The target was an AsnC family transcriptional regulator from an unclassified Thermofilum, possibly a single domain of it: MLHVIEVRKPITAYLLATVRTGKEYETLELIRSMKGVKEALITYGLWDLVVKIEVDNLTELDKIISDIRGIEWIERTTTLIGV

The starting design was an 82-residue minibinder: SEEEEKRKIQILKQQIEDLRTLVEIFKKVDNKEAKEIVEKALEVLDKDEDDVEGLIEKVEKLFKYVDKLFDIAMEIKKKKEQ

A model of the two together, with the target as the first chain:
Amino acid sequence: MLHVIEVRKPITAYLLATVRTGKEYETLELIRSMKGVKEALITYGLWDLVVKIEVDNLTELDKIISDIRGIEWIERTTTLIGV
Amino acid sequence: SEEEEKRKIQILKQQIEDLRTLVEIFKKVDNKEAKEIVEKALEVLDKDEDDVEGLIEKVEKLFKYVDKLFDIAMEIKKKKEQ
């Protein structure tokens, strides 16, 4: 019986956040240190941060979203989950 | 059910507006490939879609474009930090 090598496709998500004025870089540094955060960018406009998340499952995604929301300086978030 | 379909449409439309915001953020990227991708993404955004299947396809296309744009933006930022 042949074992098929299963290729696990990671879940990619983008988290958009607003951050307390003056805490953008401190918040970025905290987020960039988190497991599952691939990259993060400071932006200007309606949102202050764009965070690329790559994780293996929804449980890990929920944890990282919760951890980010727990950062003192995070005001609002929304998450776009890839297919 | 009609209620379930209406909720799916509302969720998909909100996702499209969030994706539009990301495309608008990436319009500022001074890179030929990024500008071409933004142009394609804006064309997708300009199409009218009224049903769940069309909205799903739109979200999938936009997400792929945003994913490429994010990678280009990060690559440019990393070069400036060197």
């Amino acid at each position: 019986m042949l074992h098929v090598i299963e290729v696990r496709k990671p879940i990619t998500a983008y988290l958009l956040a607003t951050v307390r004025t003056g805490k953008e870089y401190e918040t970025l540094e905290l987020i960039r240190s988190m497991k599952g955060v691939k990259e993060a960018l400071i932006t200007y406009g309606l949102w202050d941060l764009v965070v690329k998340i790559e994780v293996d499952n929804l449980t890990e995604l929920d944890k990282i979203i919760s951890d980010i929301r727990g950062i003192e300086w995070i005001e609002r978030t929304t998450t776009l989950i890839g297919v | 059910s009609e209620e379930e379909e209406k909720r799916k449409i509302q969720i998909l439309k909100q996702q499209i507006e969030d994706l539009r915001t990301l495309v608008e953020i990436f319009k500022k990227v001074d890179n030929k490939e990024a500008k071409e991708i933004v142009e394609k993404a804006l064309e997708v955004l300009d199409k009218d879609e009224d049903d769940v299947e069309g909205l799903i396809e739109k979200v999938e296309k936009l997400f792929k474009y945003v994913d490429k744009l994010f990678d280009i933006a990060m690559e440019i930022k990393k070069k400036k930090e060197q």

The site was a face of β-strands bearing target Y14, L16, L41, V50 and L80, with the charged E39 and K52 alongside. Binder helices 1 and 3 lay against it. All structures and binding outcomes described here were computed, not measured. Each round mutated the best design so far, the parent sequence, and residues belong to the binder unless labelled as the target's.

Round 1 tested F70→L. The predicted verdict was a large loss. On helix 3, F70 had packed against target Y14, E39, L41, V50 and K52, whereas the leucine variant found no reliable pose. The smaller side chain probably could not span this broad patch.

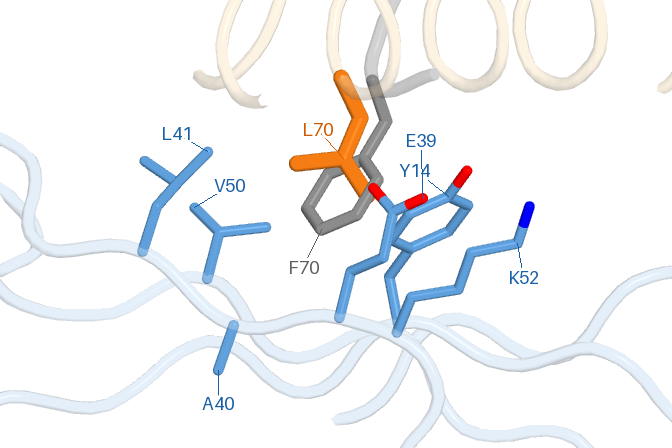
F70→L beside target Y14, L41, V50 and K52, with the old side chain gray, the new one orange and target residues blue. The close-ups each come from a single predicted structure, whose polar contacts are dashed; some don't hold up in repeat predictions, and the text doesn't count them.

In round 2, I11→F/K77→E likely made a tighter binder, and both mutations entered the parent sequence. I11 on helix 1 had lacked a steady contact, while phenylalanine reached target M1, L2 and V4. K77 on helix 3 had grazed target L41, and glutamate packed against it. Q15 also gained a hydrogen bond to the backbone of target I81, although D18 lost its bond to target T78 and packing by F26 and E60 loosened. Neither mutation could be credited alone.

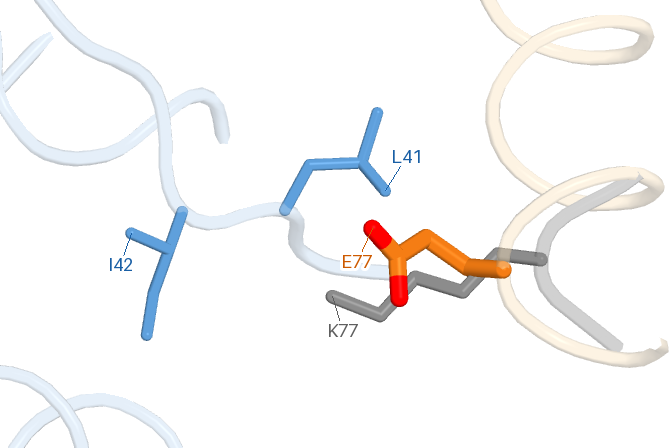
K77→E beside target L41 and I42.

Carrying F26→Y/D71→L, the binder of round 3 was predicted to be much weaker than the parent sequence. Tyrosine on helix 1 remained marginal, only brushing target L41 and V50. On helix 3, uncharged leucine could not keep the salt bridge from D71 to target K52. That was a plausible cost, though the added hydroxyl at 26 may also have mattered.

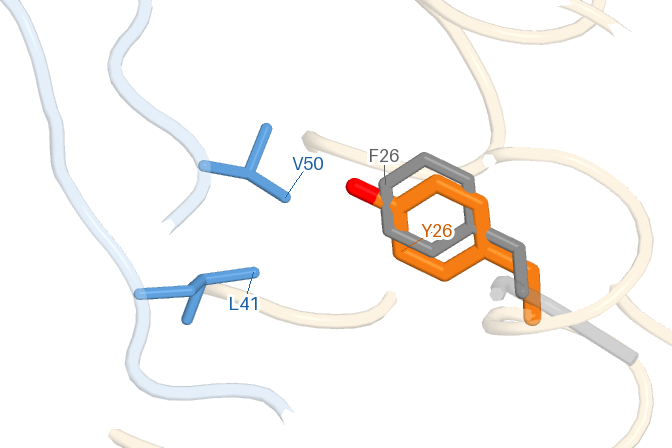
F26→Y beside target L41 and V50.

Round 4 set E60→L/D71→E against the parent sequence, which held a large predicted advantage. Leucine on helix 3 turned a glancing contact with target V83 into packing. Glutamate at 71 kept the negative charge yet lost the bridge to target K52, suggesting that length mattered too, although the two mutations were not separated.

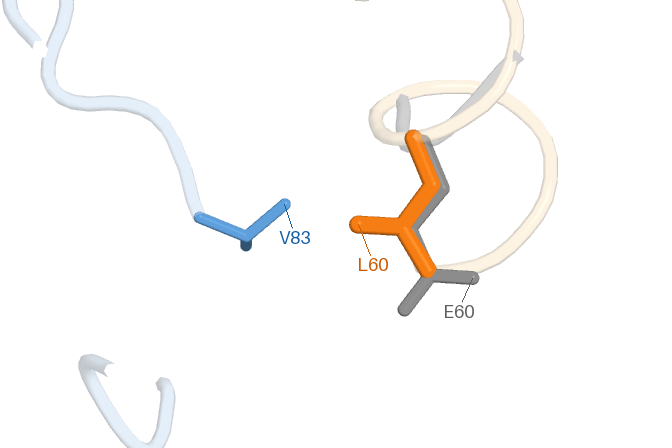
E60→L beside target V83.

In round 5, F63→S made for a far worse binder in the prediction. The ring on helix 3 had rested on target T12, Y14, L80 and G82, and serine merely skimmed target G82 and V83. Q15 and L19 also came away from target L80, and L22 from target L16, as though F63 had helped to seat helix 1.

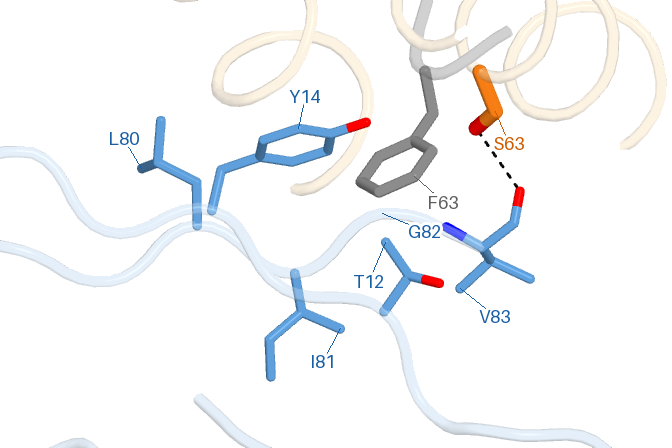
F63→S beside target T12, Y14, L80 and G82.

Given M74→V in round 6, binding was expected to improve, and the mutation was carried forward. Both side chains packed from helix 3 onto target E39 and L41, so the contacts did not explain the gain. Compact valine may have filled the space with less flexibility to give up.

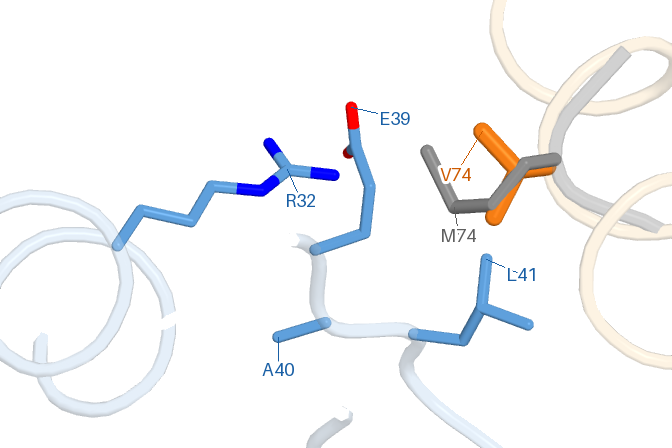
M74→V beside target E39 and L41.

Round 7 tested E2→K/K47→E. The predicted verdict was neutral, and the parent sequence stayed. Neither position, one on helix 1 and one in a loop, engaged the target before or after, which probably explained the tolerance of charge reversal.

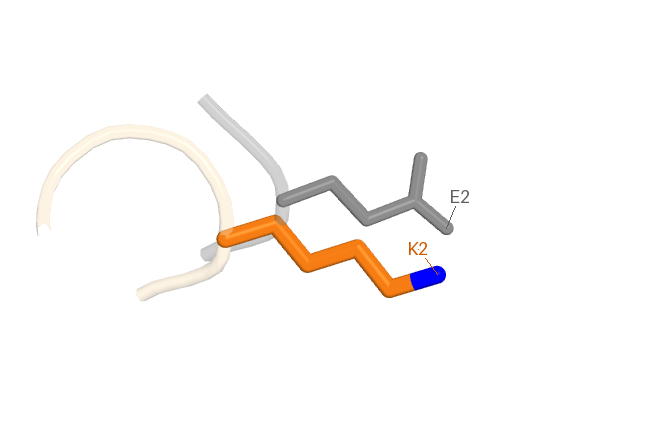
E2→K, with no target residue close enough to be drawn.

In round 8, V74→K likely made a much looser binder. Lysine still packed on target E39 and L41 but formed no salt bridge with that glutamate. Meanwhile K78 lost its own bridge to target E39, and E77 left target L41. A long, charged side chain seemed to disturb this end of helix 3.

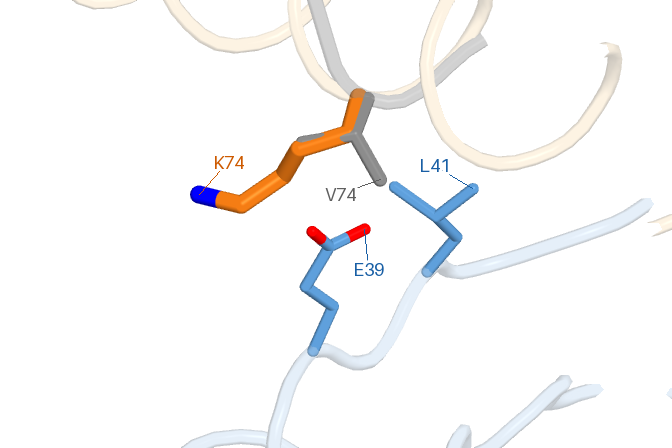
V74→K beside target E39 and L41.

With L22→N, the binder of round 9 was probably far weaker than the parent sequence. From helix 1, leucine had covered target Y14, L16 and V50, of which asparagine kept only L16. New packing by T21 on target W47 and I25 on target L16 did not compensate. A polar amide presumably paid to shed its water on this greasy surface and got little back.

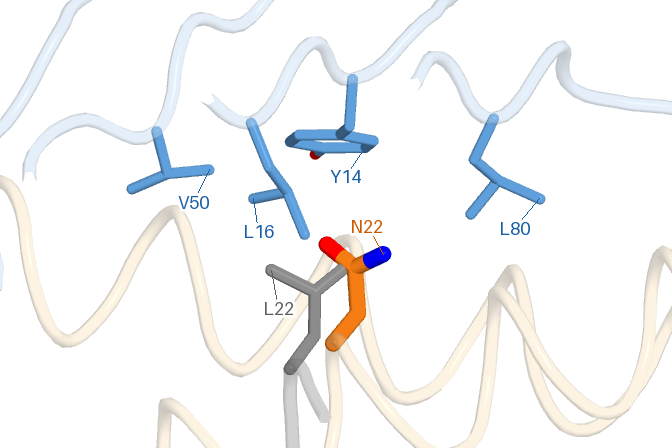
L22→N beside target Y14, L16 and V50.

Round 10 matched K28→E against the parent sequence, for a predicted tie, and it was not kept. The lysine on helix 1 had only brushed target Y44, and glutamate made no lasting contact. Little seemed to depend on charge at this edge.

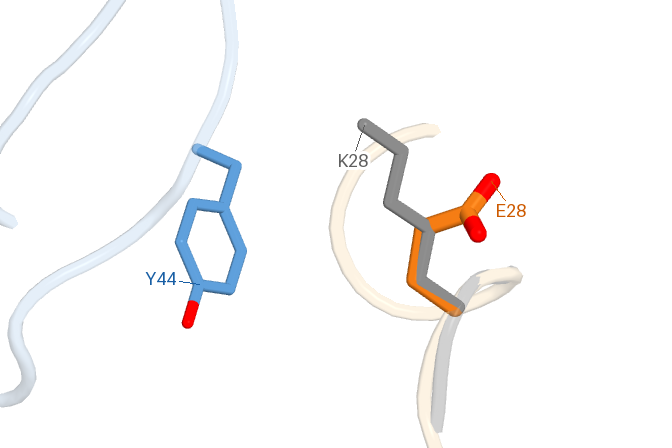
K28→E beside target Y44.

In round 11, L19→Y/F63→S gave a far worse binder by prediction. Tyrosine on helix 1 packed on target L80 as leucine had, but serine again gave up the contacts of F63, and L22 left target L16 and V50. A new salt bridge from E81 to target R32 brought no rescue. Since F63→S had been so costly alone, the round said little about tyrosine.

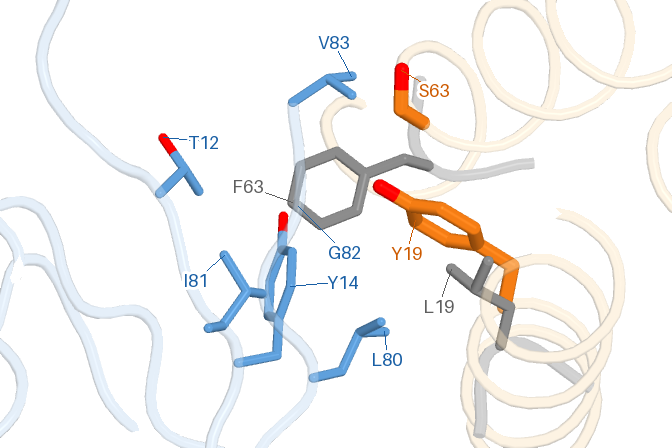
L19→Y/F63→S beside target T12, Y14, L80 and G82.

Given A73→P in round 12, sharply diminished binding was expected. Alanine had scarcely met target L41, yet with proline the pose shifted, V74 left target E39 and L41, and E77 left target L41. Proline lacks the amide hydrogen that a helix needs, and it probably distorted helix 3.

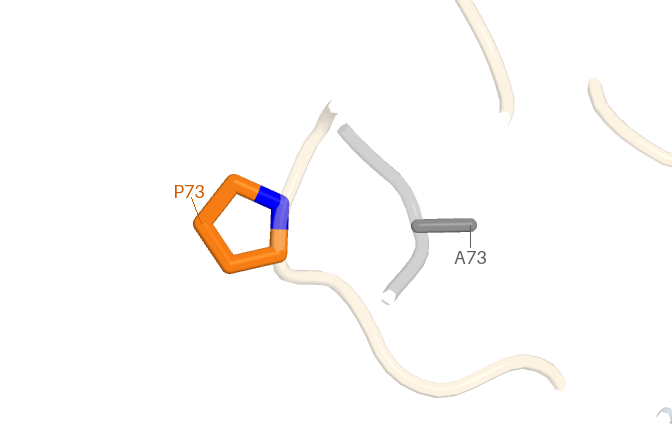
A73→P, with the old binder laid onto the new pose and no target residue close enough to be drawn.

Round 13 tested D18→T. The predicted verdict was a gain, and threonine joined the parent sequence. Both residues packed from helix 1 on target L80, and the only contact change was that L22 left target Y14, so the contacts offered no clear reason. Aspartate had already lost its hydrogen bond to target T78, and a neutral side chain may have sat more easily beside a leucine.

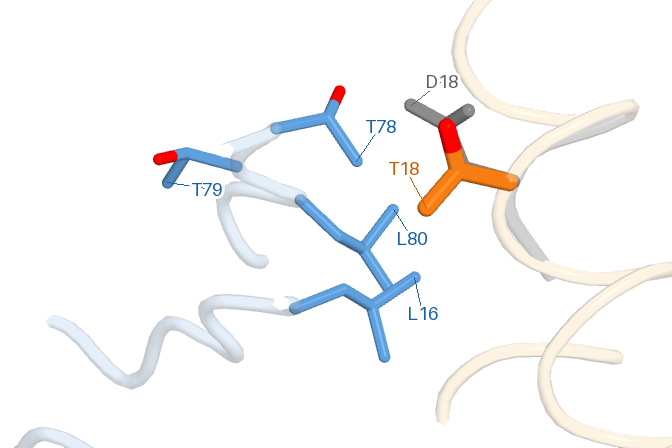
D18→T beside target L16, T78 and L80.

In round 14, D67→Q/V74→L likely made a looser binder. On helix 3, D67 had hydrogen-bonded to target Y14 and formed a salt bridge with target K52, whereas glutamine only packed on that tyrosine. Leucine kept the partners of V74, target E39 and L41. The lost polar pairings were the more visible cost, but the extra bulk at 74 could have contributed.

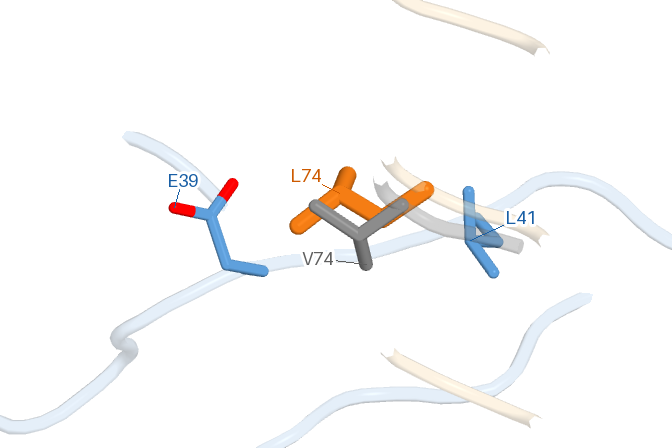
V74→L beside target E39 and L41.

Carrying L19→I/A73→P, the binder of round 15 was predicted to be much weaker. Isoleucine preserved the packing on target L80. Proline was again accompanied by a shifted pose, with F70 and V74 both leaving target E39. As A73→P had done comparable harm alone, isoleucine could not be judged.

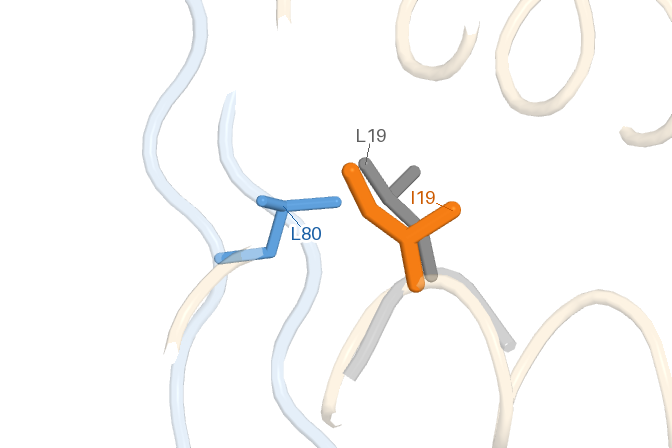
L19→I beside target L80.

Round 16 compared T21→W with the parent sequence, for a predicted tie, and threonine stayed. It had lain at the fringe of target L16 and W47, while tryptophan packed from helix 1 on target L16, T43, L46 and W47. However, I25 lost target T43, and Q15 lost its bond to the backbone of target I81. The gains and losses may have cancelled.

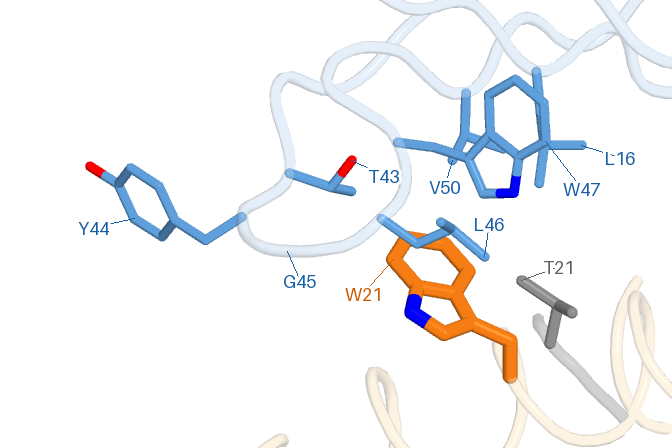
T21→W beside target L16, T43, L46 and W47.

In round 17, F70→W left predicted binding essentially unchanged and was not adopted. Tryptophan kept every partner of phenylalanine and added target A40 and V51, while D71 lost its bridge to target K52. The patch apparently accepted a larger ring, and that bridge was not indispensable in this setting.

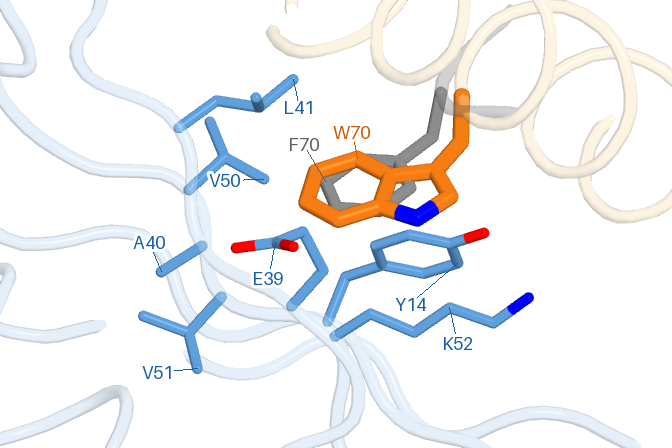
F70→W beside target Y14, A40, L41, V50, V51 and K52.

Given L22→F in round 18, binding was expected to diminish. Phenylalanine retained target L16 and V50 and added target Y14 and L80, so the contacts alone did not account for the decline. Taken with the asparagine variant, this suggested a place that needed both the hydrophobicity and the shape of leucine.

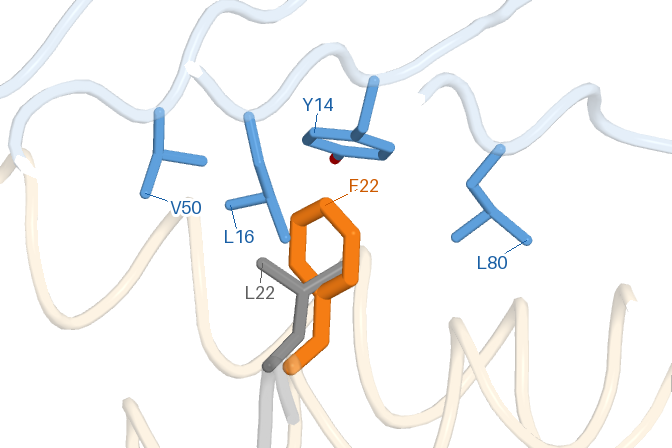
L22→F beside target Y14, L16, V50 and L80.

Round 19 tested F63→I. The predicted verdict was a loss. Isoleucine kept target G82 but not target T12, Y14 or L80, and D67 lost its bridge to target K52. The drop was milder than with serine, which suggested that hydrophobicity helped but could not replace the reach of the ring.

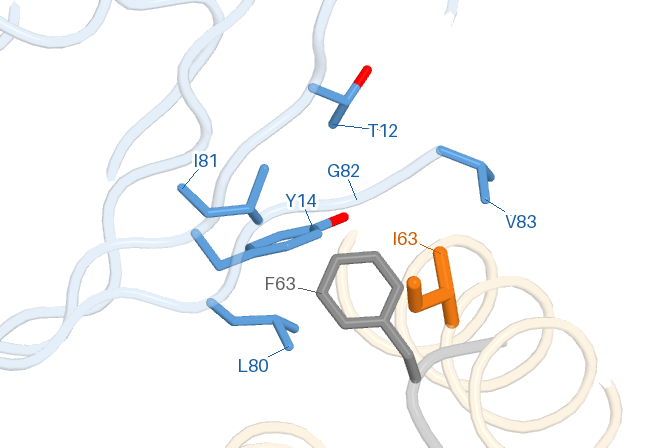
F63→I beside target T12, Y14, L80 and G82.

The best design overall carried I11→F/D18→T/M74→V/K77→E, and was predicted to bind far better than the start, with a confidently modelled interface: SEEEEKRKIQFLKQQIETLRTLVEIFKKVDNKEAKEIVEKALEVLDKDEDDVEGLIEKVEKLFKYVDKLFDIAVEIEKKKEQ

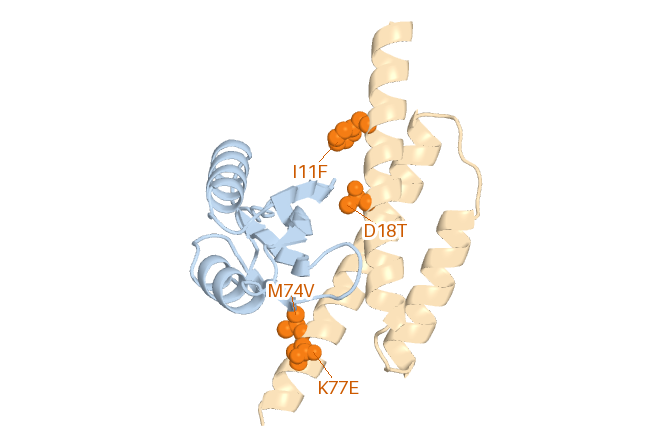
The final complex, with the target pale blue, the binder pale orange and the side chains that differ from the start as orange spheres.

For this target, the predictions favored two aromatic anchors on helix 3: phenylalanine at 63, over target T12, Y14, L80 and G82, and phenylalanine or tryptophan at 70, over target Y14, L41 and V50. On helix 1 they favored leucine at 22, against target L16 and V50, with Q15, T18 and L19 gathered around target L80. Valine was preferred at 74, beside target E39 and L41. Aspartates at 67 and 71 complemented target K52, and D67 also bonded to target Y14, though neither was mutated alone. F11 and E77 were favored only as a pair, and only E77 kept a steady contact in the final model.

The predictions disfavored smaller side chains at either anchor, asparagine or phenylalanine at 22, lysine at 74 and proline within helix 3. Charge reversals at the periphery made little difference, and extra contacts from bulkier residues at 21, 22 and 70 brought no predicted gain.